# Antibody replacements at a mixed greasy and charged face of a PilT domain protein

## The site and the starting design

The target is a PilT protein domain protein from Cyanobacteriota. Its site poses a mixed chemical problem. Greasy and aromatic side chains (Y112, L131, L136, F139, V143, F146) lie among charged ones: acidic D111, E126 and E129, and basic K38, K127 and R142. A binder must cover the first group without leaving the second poorly matched.

Target sequence: MQQYDSQPLVFLDTNVVAAYIRGESPSSRLFSDEIRKKLRLAINPIVLQELLFLPETQKNPERLDQLQQQVEMLYFNYEKAEEYFKNASDLRNRGVHASDVLILSSAAECDYLITYDQILRSLSSEKLEILTPEQLQQFCNRVGSF

The binder is an antibody Fv, with heavy-chain residues marked H: and light-chain residues marked L:, numbered sequentially along each chain. Unprefixed residues belong to the target.

Starting design: VH: QVQLQESGPGLVKPSETLSLTCTVSGGPSGRILQEWGWIRQPPGKGLEWIGSIPGRGFIHYNPSLKSRVTISVDTSKNQFSLKMNSMTAADTAVYYCARNDEDLSDDDSDDGSVGFAYWGQGTLVTVSS VL: QSALTQPPSVSGAPGQRVAISCTGSSANIGAGNDVHWYQQLPRTAPKLLIYGNSKRPSGVPDRFSGSQSGTSASLVITGLQPEDEADYFCQSYDRSLRQMVFGTGTKVTVL

All structures and binding effects here are computed estimates, and only experiments could confirm them. Each step applies its replacements together to the best design so far, so a shared outcome cannot be assigned to one of them.

## Step 1: H:R31S/H:E35N/H:S105D

In CDR-H1, H:R31 forms a salt bridge with E129 and H:E35 forms one with R142. H:S105, in CDR-H3, only grazes Q138. The replacements remove both CDR-H1 charges and add an acid in CDR-H3.

Predicted binding is far weaker, and the best design so far stays unchanged. The model gives no reliable placement for the new side chains. Losing charges that face opposite charges may contribute.

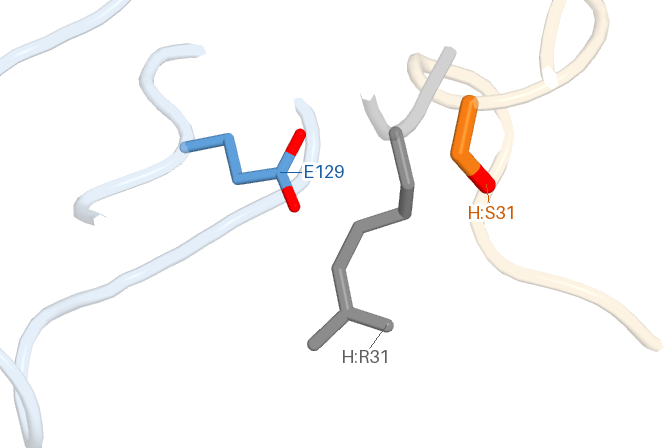
H:R31S near target E129, laid onto the earlier design's pose, with the old side chain gray, the new one orange and the target blue. Dashes in these pictures mark polar contacts in a single prediction; the text counts only contacts that most of the models share.

## Step 2: H:I32T/H:R56L/H:S109T

H:I32 (CDR-H1) lies against Y112, L131 and F139, and its backbone hydrogen-bonds to E129. H:R56 (CDR-H2) contacts Y112 and forms a salt bridge with D111. The backbone of H:S109 (CDR-H3) hydrogen-bonds to Q138.

The result is a large predicted loss, so none of the three is kept. No trustworthy contacts emerge for the variant. Leucine cannot replace arginine's charge opposite D111, a plausible part of the cost.

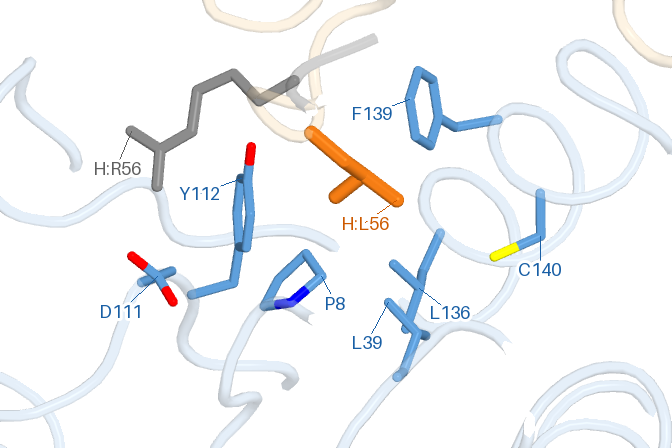
H:R56L with target residues P8, L39, D111, Y112, L136, F139 and C140.

## Step 3: H:G27D/H:S109R/H:D111E

H:G27 (CDR-H1) has only slight contact with E126. H:S109 offers its backbone hydrogen bond to Q138, while H:D111 (CDR-H3) rests against N141 and R142. Here glutamate keeps the acid at 111 but lengthens it, and arginine greatly enlarges 109.

This variant is expected to be a far weaker binder, and the best design so far remains in place. Its binding pose is too uncertain to interpret. Added bulk in CDR-H3 is one possible reason.

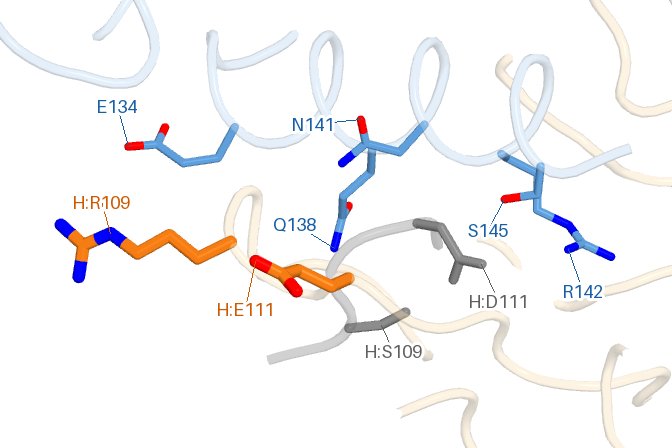
H:D111E and H:S109R, laid onto the earlier design's pose, with target residues E134, Q138, N141, R142 and S145.

## Step 4: H:P28Y/H:F58L/H:S113F

H:P28 (CDR-H1) lightly touches E126. H:F58 (CDR-H2) covers K38, F139 and V143, and H:S113 (CDR-H3) sits against R142. One aromatic ring is removed and two are introduced.

Binding is again predicted to be far weaker, and nothing is carried forward. The new contacts cannot be placed with confidence. Leucine lacks the ring that phenylalanine sets against F139, which may matter.

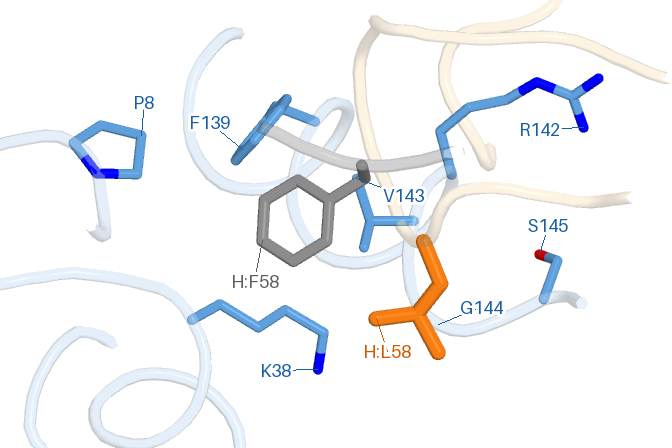
H:F58L, laid onto the earlier design's pose, with target residues P8, K38, F139, R142, V143, G144 and S145.

## Step 5: H:R31G/H:L33I/H:G57L

H:R31 pairs with E129. H:L33 (CDR-H1) packs against Q135, Q138 and F139, and H:G57 (CDR-H2) makes slight contact with Y4. The isoleucine is as greasy as the leucine it replaces, but differently shaped.

A large predicted loss follows, leaving the best design so far as it was. Contacts in the variant are unresolved. Glycine gives E129 no charged partner, a likely contributor.

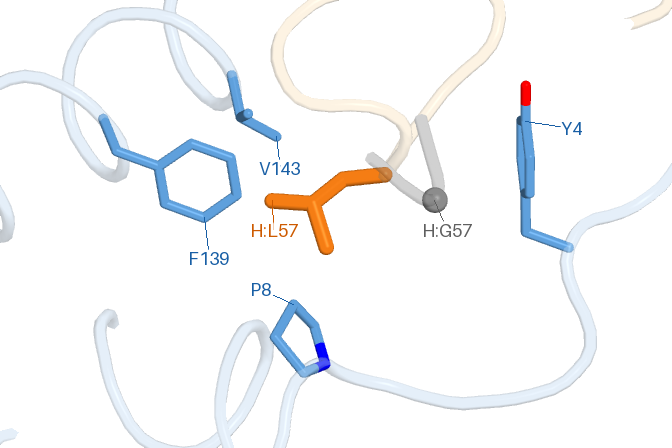
H:G57L, laid onto the earlier design's pose, with target residues Y4, P8, F139 and V143.

## Step 6: H:G55Y/H:I59F/H:D111R

H:G55 (CDR-H2) skims F139, and H:I59 (CDR-H2) has no lasting target contact. H:D111 lies against N141 and R142, and arginine reverses its charge.

Predicted binding drops far below that of the best design so far, which is retained. The model does not settle on a dependable arrangement. Placing arginine near the target's own R142 probably adds repulsion between like charges.

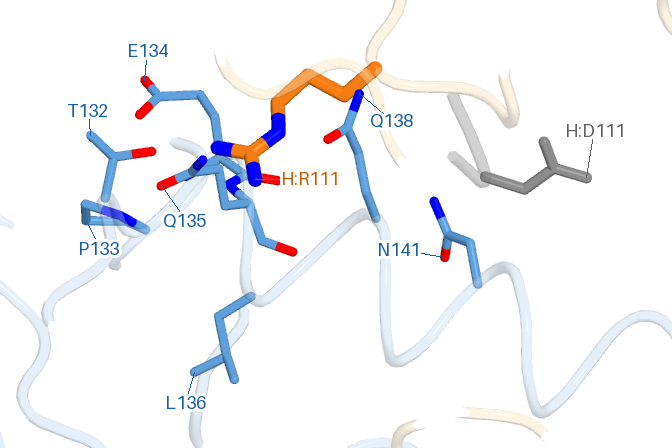
H:D111R, laid onto the earlier design's pose, with target residues T132, P133, E134, Q135, L136, Q138 and N141.

## Step 7: H:I32T/H:R56K/H:G57S

H:I32 contacts Y112, L131 and F139, H:R56 pairs with D111, and H:G57 lies close to Y4. Lysine preserves the positive charge at 56, whereas threonine makes 32 smaller and more polar.

The variant is expected to be a much weaker binder, so these replacements are dropped. Its contacts remain unclear. Threonine's poorer match to greasy neighbors is a reasonable suspect.

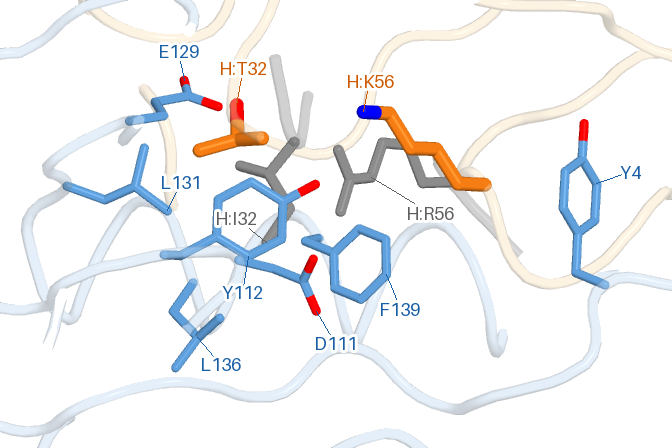
H:R56K and H:I32T, laid onto the earlier design's pose, with target residues Y4, D111, Y112, E129, L131, L136 and F139.

## Step 8: H:R31K/H:L33G/H:I53T

H:R31 forms its salt bridge with E129, H:L33 covers Q135, Q138 and F139, and H:I53 (CDR-H2) brushes Y4. Lysine keeps the charge at 31, while glycine removes the whole side chain at 33.

The predicted loss is large, and the best design so far does not change. No firm pose is available. Losing the greasy side chain beside F139 may be part of the explanation.

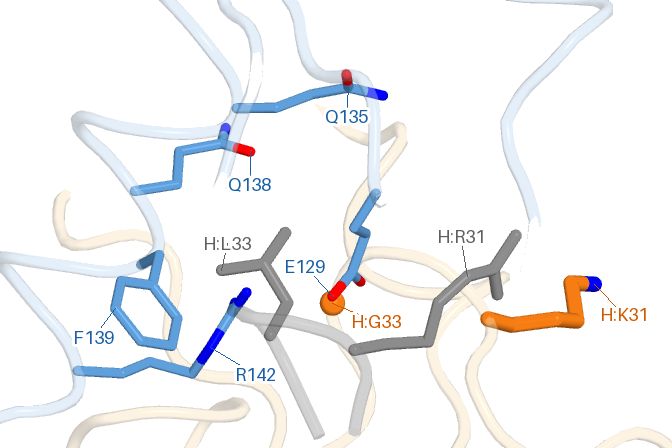
H:L33G and H:R31K with target residues E129, Q135, Q138, F139 and R142.

## Step 9: H:L33I/H:G57S/H:S113R

H:L33 packs against Q135, Q138 and F139. H:G57 is only marginally in touch with Y4, and H:S113 contacts R142.

Far weaker binding is predicted, and the earlier design is kept. The variant's contacts cannot be read reliably. Arginine at 113 would bring a second positive charge toward R142, which could be unfavorable.

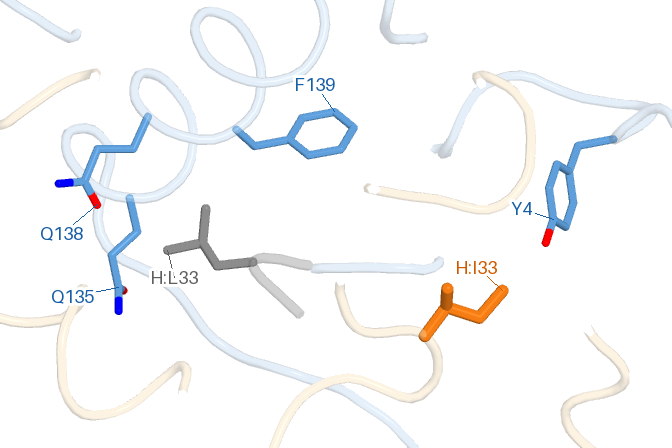
H:L33I, laid onto the earlier design's pose, with target residues Y4, Q135, Q138 and F139.

## Step 10: H:R31S/H:D106N/L:R98A

H:R31 pairs with E129. H:D106 (CDR-H3) has no steady target contact, and L:R98 (CDR-L3) grazes F146. Each replacement removes a charge.

This combination is expected to bind far more weakly, so it is not carried forward. The pose is again unreliable. As in step 1, the uncharged serine cannot pair with E129, a possible contributor.

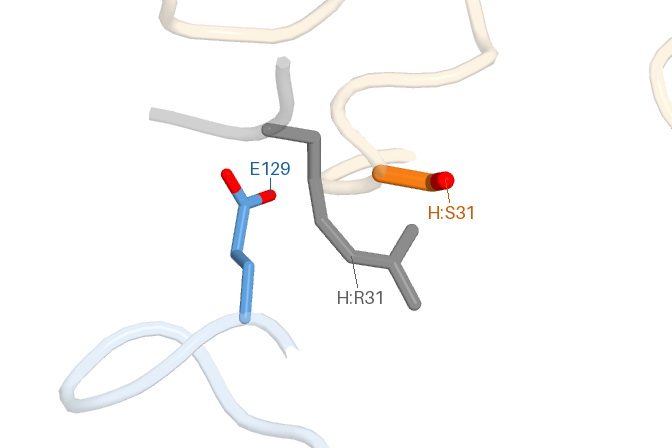
H:R31S with target residue E129.

## Step 11: H:I32L/H:P54F/H:H60I

H:I32 covers Y112, L131 and F139. H:P54 (CDR-H2) packs against R142 and V143. H:H60 (CDR-H2) contacts V143 and F146, and its side chain hydrogen-bonds to the backbone of V143.

Predicted binding is stronger, and all three replacements enter the best design so far. H:L32 adds contact with L136 and keeps its backbone hydrogen bond to E129; H:F54 adds F139. H:I60 keeps F146 but gives up V143. Elsewhere, the side chain of H:R56 gains hydrogen bonds to the backbones of E126 and K127, and H:G30 gains a backbone hydrogen bond to Y112. Wider greasy coverage is a likely reason.

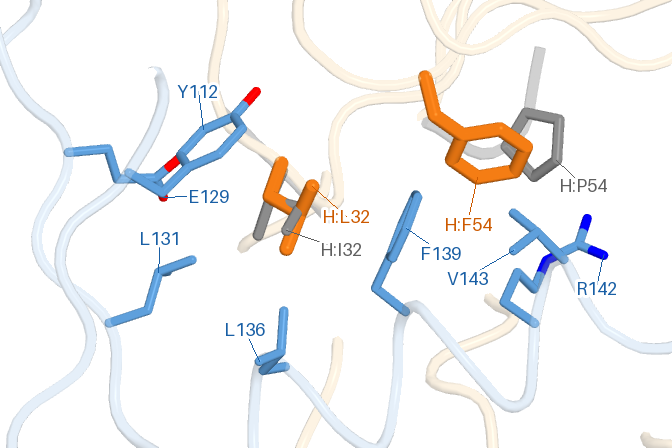
H:I32L and H:P54F with target residues Y112, E129, L131, L136, F139, R142 and V143.

## Step 12: H:R31Q/H:D111E/L:Y93G

In the updated design, H:R31 still packs against E129 and H:D111 against N141 and R142. L:Y93 (CDR-L3) contacts S145 and F146, and its side chain hydrogen-bonds to the backbone of S145.

A large predicted loss results, and the step 11 design stands. H:Q31 still reaches E129, but H:E111 has only slight contact with Q138 and N141, and L:G93 hardly meets S145 or F146. New hydrogen bonds from H:L33 to R142 and from L:N33 to S145 do not offset this. Losing tyrosine's ring beside F146 probably contributes.

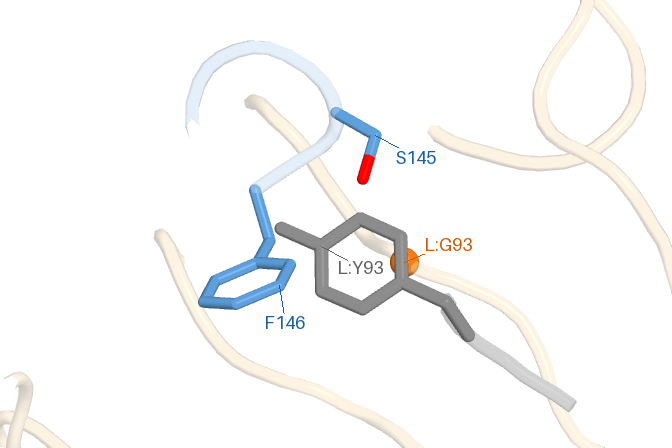
L:Y93G with target residues S145 and F146.

## Step 13: H:L33R/H:D106S/L:Y93F

H:L33 packs against Q135, Q138 and F139, while the backbone of H:D106 now hydrogen-bonds to Q138. L:Y93 contacts S145 and F146. Phenylalanine keeps its ring but loses its hydroxyl.

The variant is expected to be a far weaker binder, and the best design so far is untouched. The whole pose shifts: H:R33 keeps only Q135, L:F93 moves to R142, and H:W49 loses F146. H:S106 retains its backbone bond. A charged side chain suits the greasy surroundings of F139 poorly, which may help explain the shift.

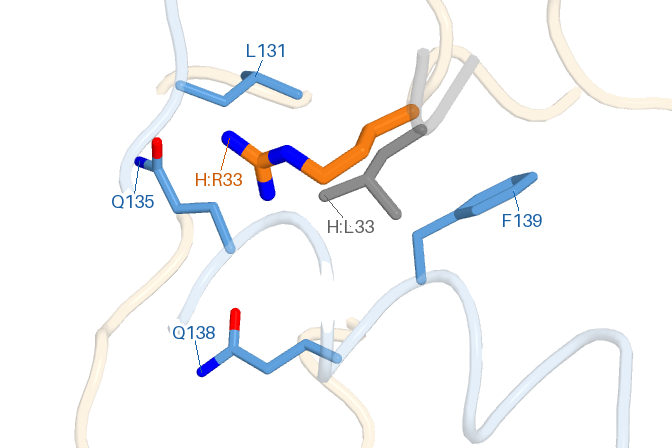
H:L33R with target residues L131, Q135, Q138 and F139.

## Step 14: H:R56K/H:D110E/L:M100R

The side chain of H:R56 hydrogen-bonds to the backbones of E126 and K127. H:D110 (CDR-H3) has a backbone hydrogen bond to N141, and L:M100 (CDR-L3) lightly touches R142 and F146.

Predicted binding is stronger, and all three replacements are carried forward. The side chain of H:K56 bonds to the backbones of D111 and K127, and its own backbone bonds to Y112. L:R100 packs against F146, while H:E110 barely meets N141. H:D107 and H:G112 gain hydrogen bonds to Q138 and R142, but the H:E35 salt bridge with R142 and the H:S109 bond to Q138 disappear. With contacts both gained and lost, the cause of the improvement stays open.

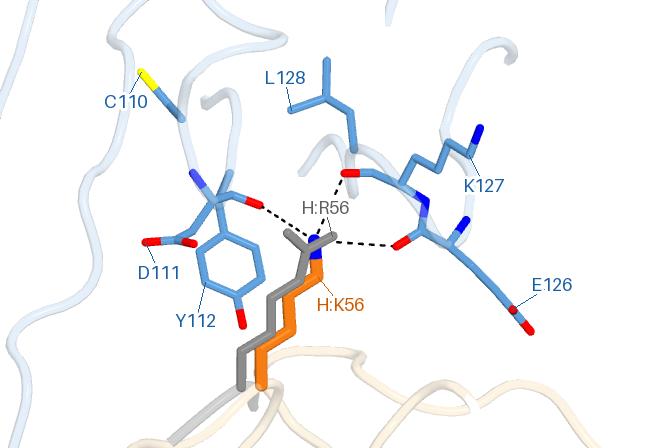
H:R56K with target residues C110, D111, Y112, E126, K127 and L128.

## The best design overall

The step 14 design is the best overall. It combines H:I32L/H:P54F/H:H60I with H:R56K/H:D110E/L:M100R, and is expected to be a far stronger binder than the starting design. Confidence in its modelled interface is moderate.

Final design: VH: QVQLQESGPGLVKPSETLSLTCTVSGGPSGRLLQEWGWIRQPPGKGLEWIGSIFGKGFIIYNPSLKSRVTISVDTSKNQFSLKMNSMTAADTAVYYCARNDEDLSDDDSEDGSVGFAYWGQGTLVTVSS VL: QSALTQPPSVSGAPGQRVAISCTGSSANIGAGNDVHWYQQLPRTAPKLLIYGNSKRPSGVPDRFSGSQSGTSASLVITGLQPEDEADYFCQSYDRSLRQRVFGTGTKVTVL

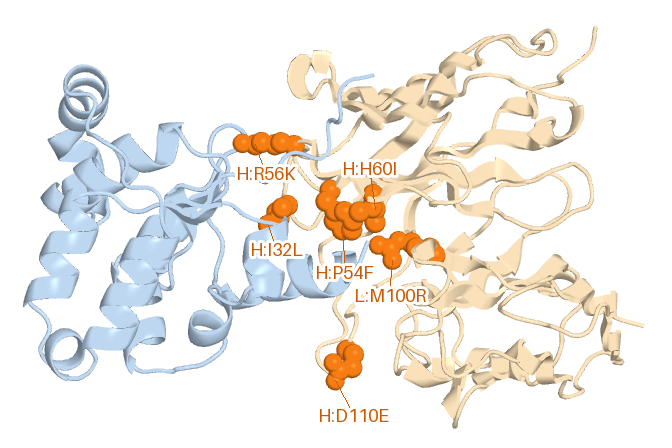
The whole final complex, target pale blue and binder pale orange, with side chains that differ from the start shown as orange spheres.

## What this target wants from a binder

The predictions favor a greasy core in the heavy chain. Leucine at H:32 and H:33, and phenylalanine at H:54 and H:58, surround F139 and reach Y112, L131 and V143. Threonine at H:32 and glycine, isoleucine or arginine at H:33 appear only in weaker variants, though always alongside other replacements.

Around this core, a positive side chain suits H:56, beside D111 and the backbones nearby. Lysine there accompanies both a loss and a gain, so its effect depends on its context or partners. Arginine at H:31 is the safer choice near E129, since every replacement tried there accompanies a large predicted loss. Small H:S113 and acidic H:D111 are likewise best kept near R142.

F146 favors broad contact from H:W49, H:I60, L:Y93 and L:R100. What to avoid, as far as these combined steps can show, is polarity or charge inside the greasy core, extra positive charge near R142, and loss of the tyrosine at L:93.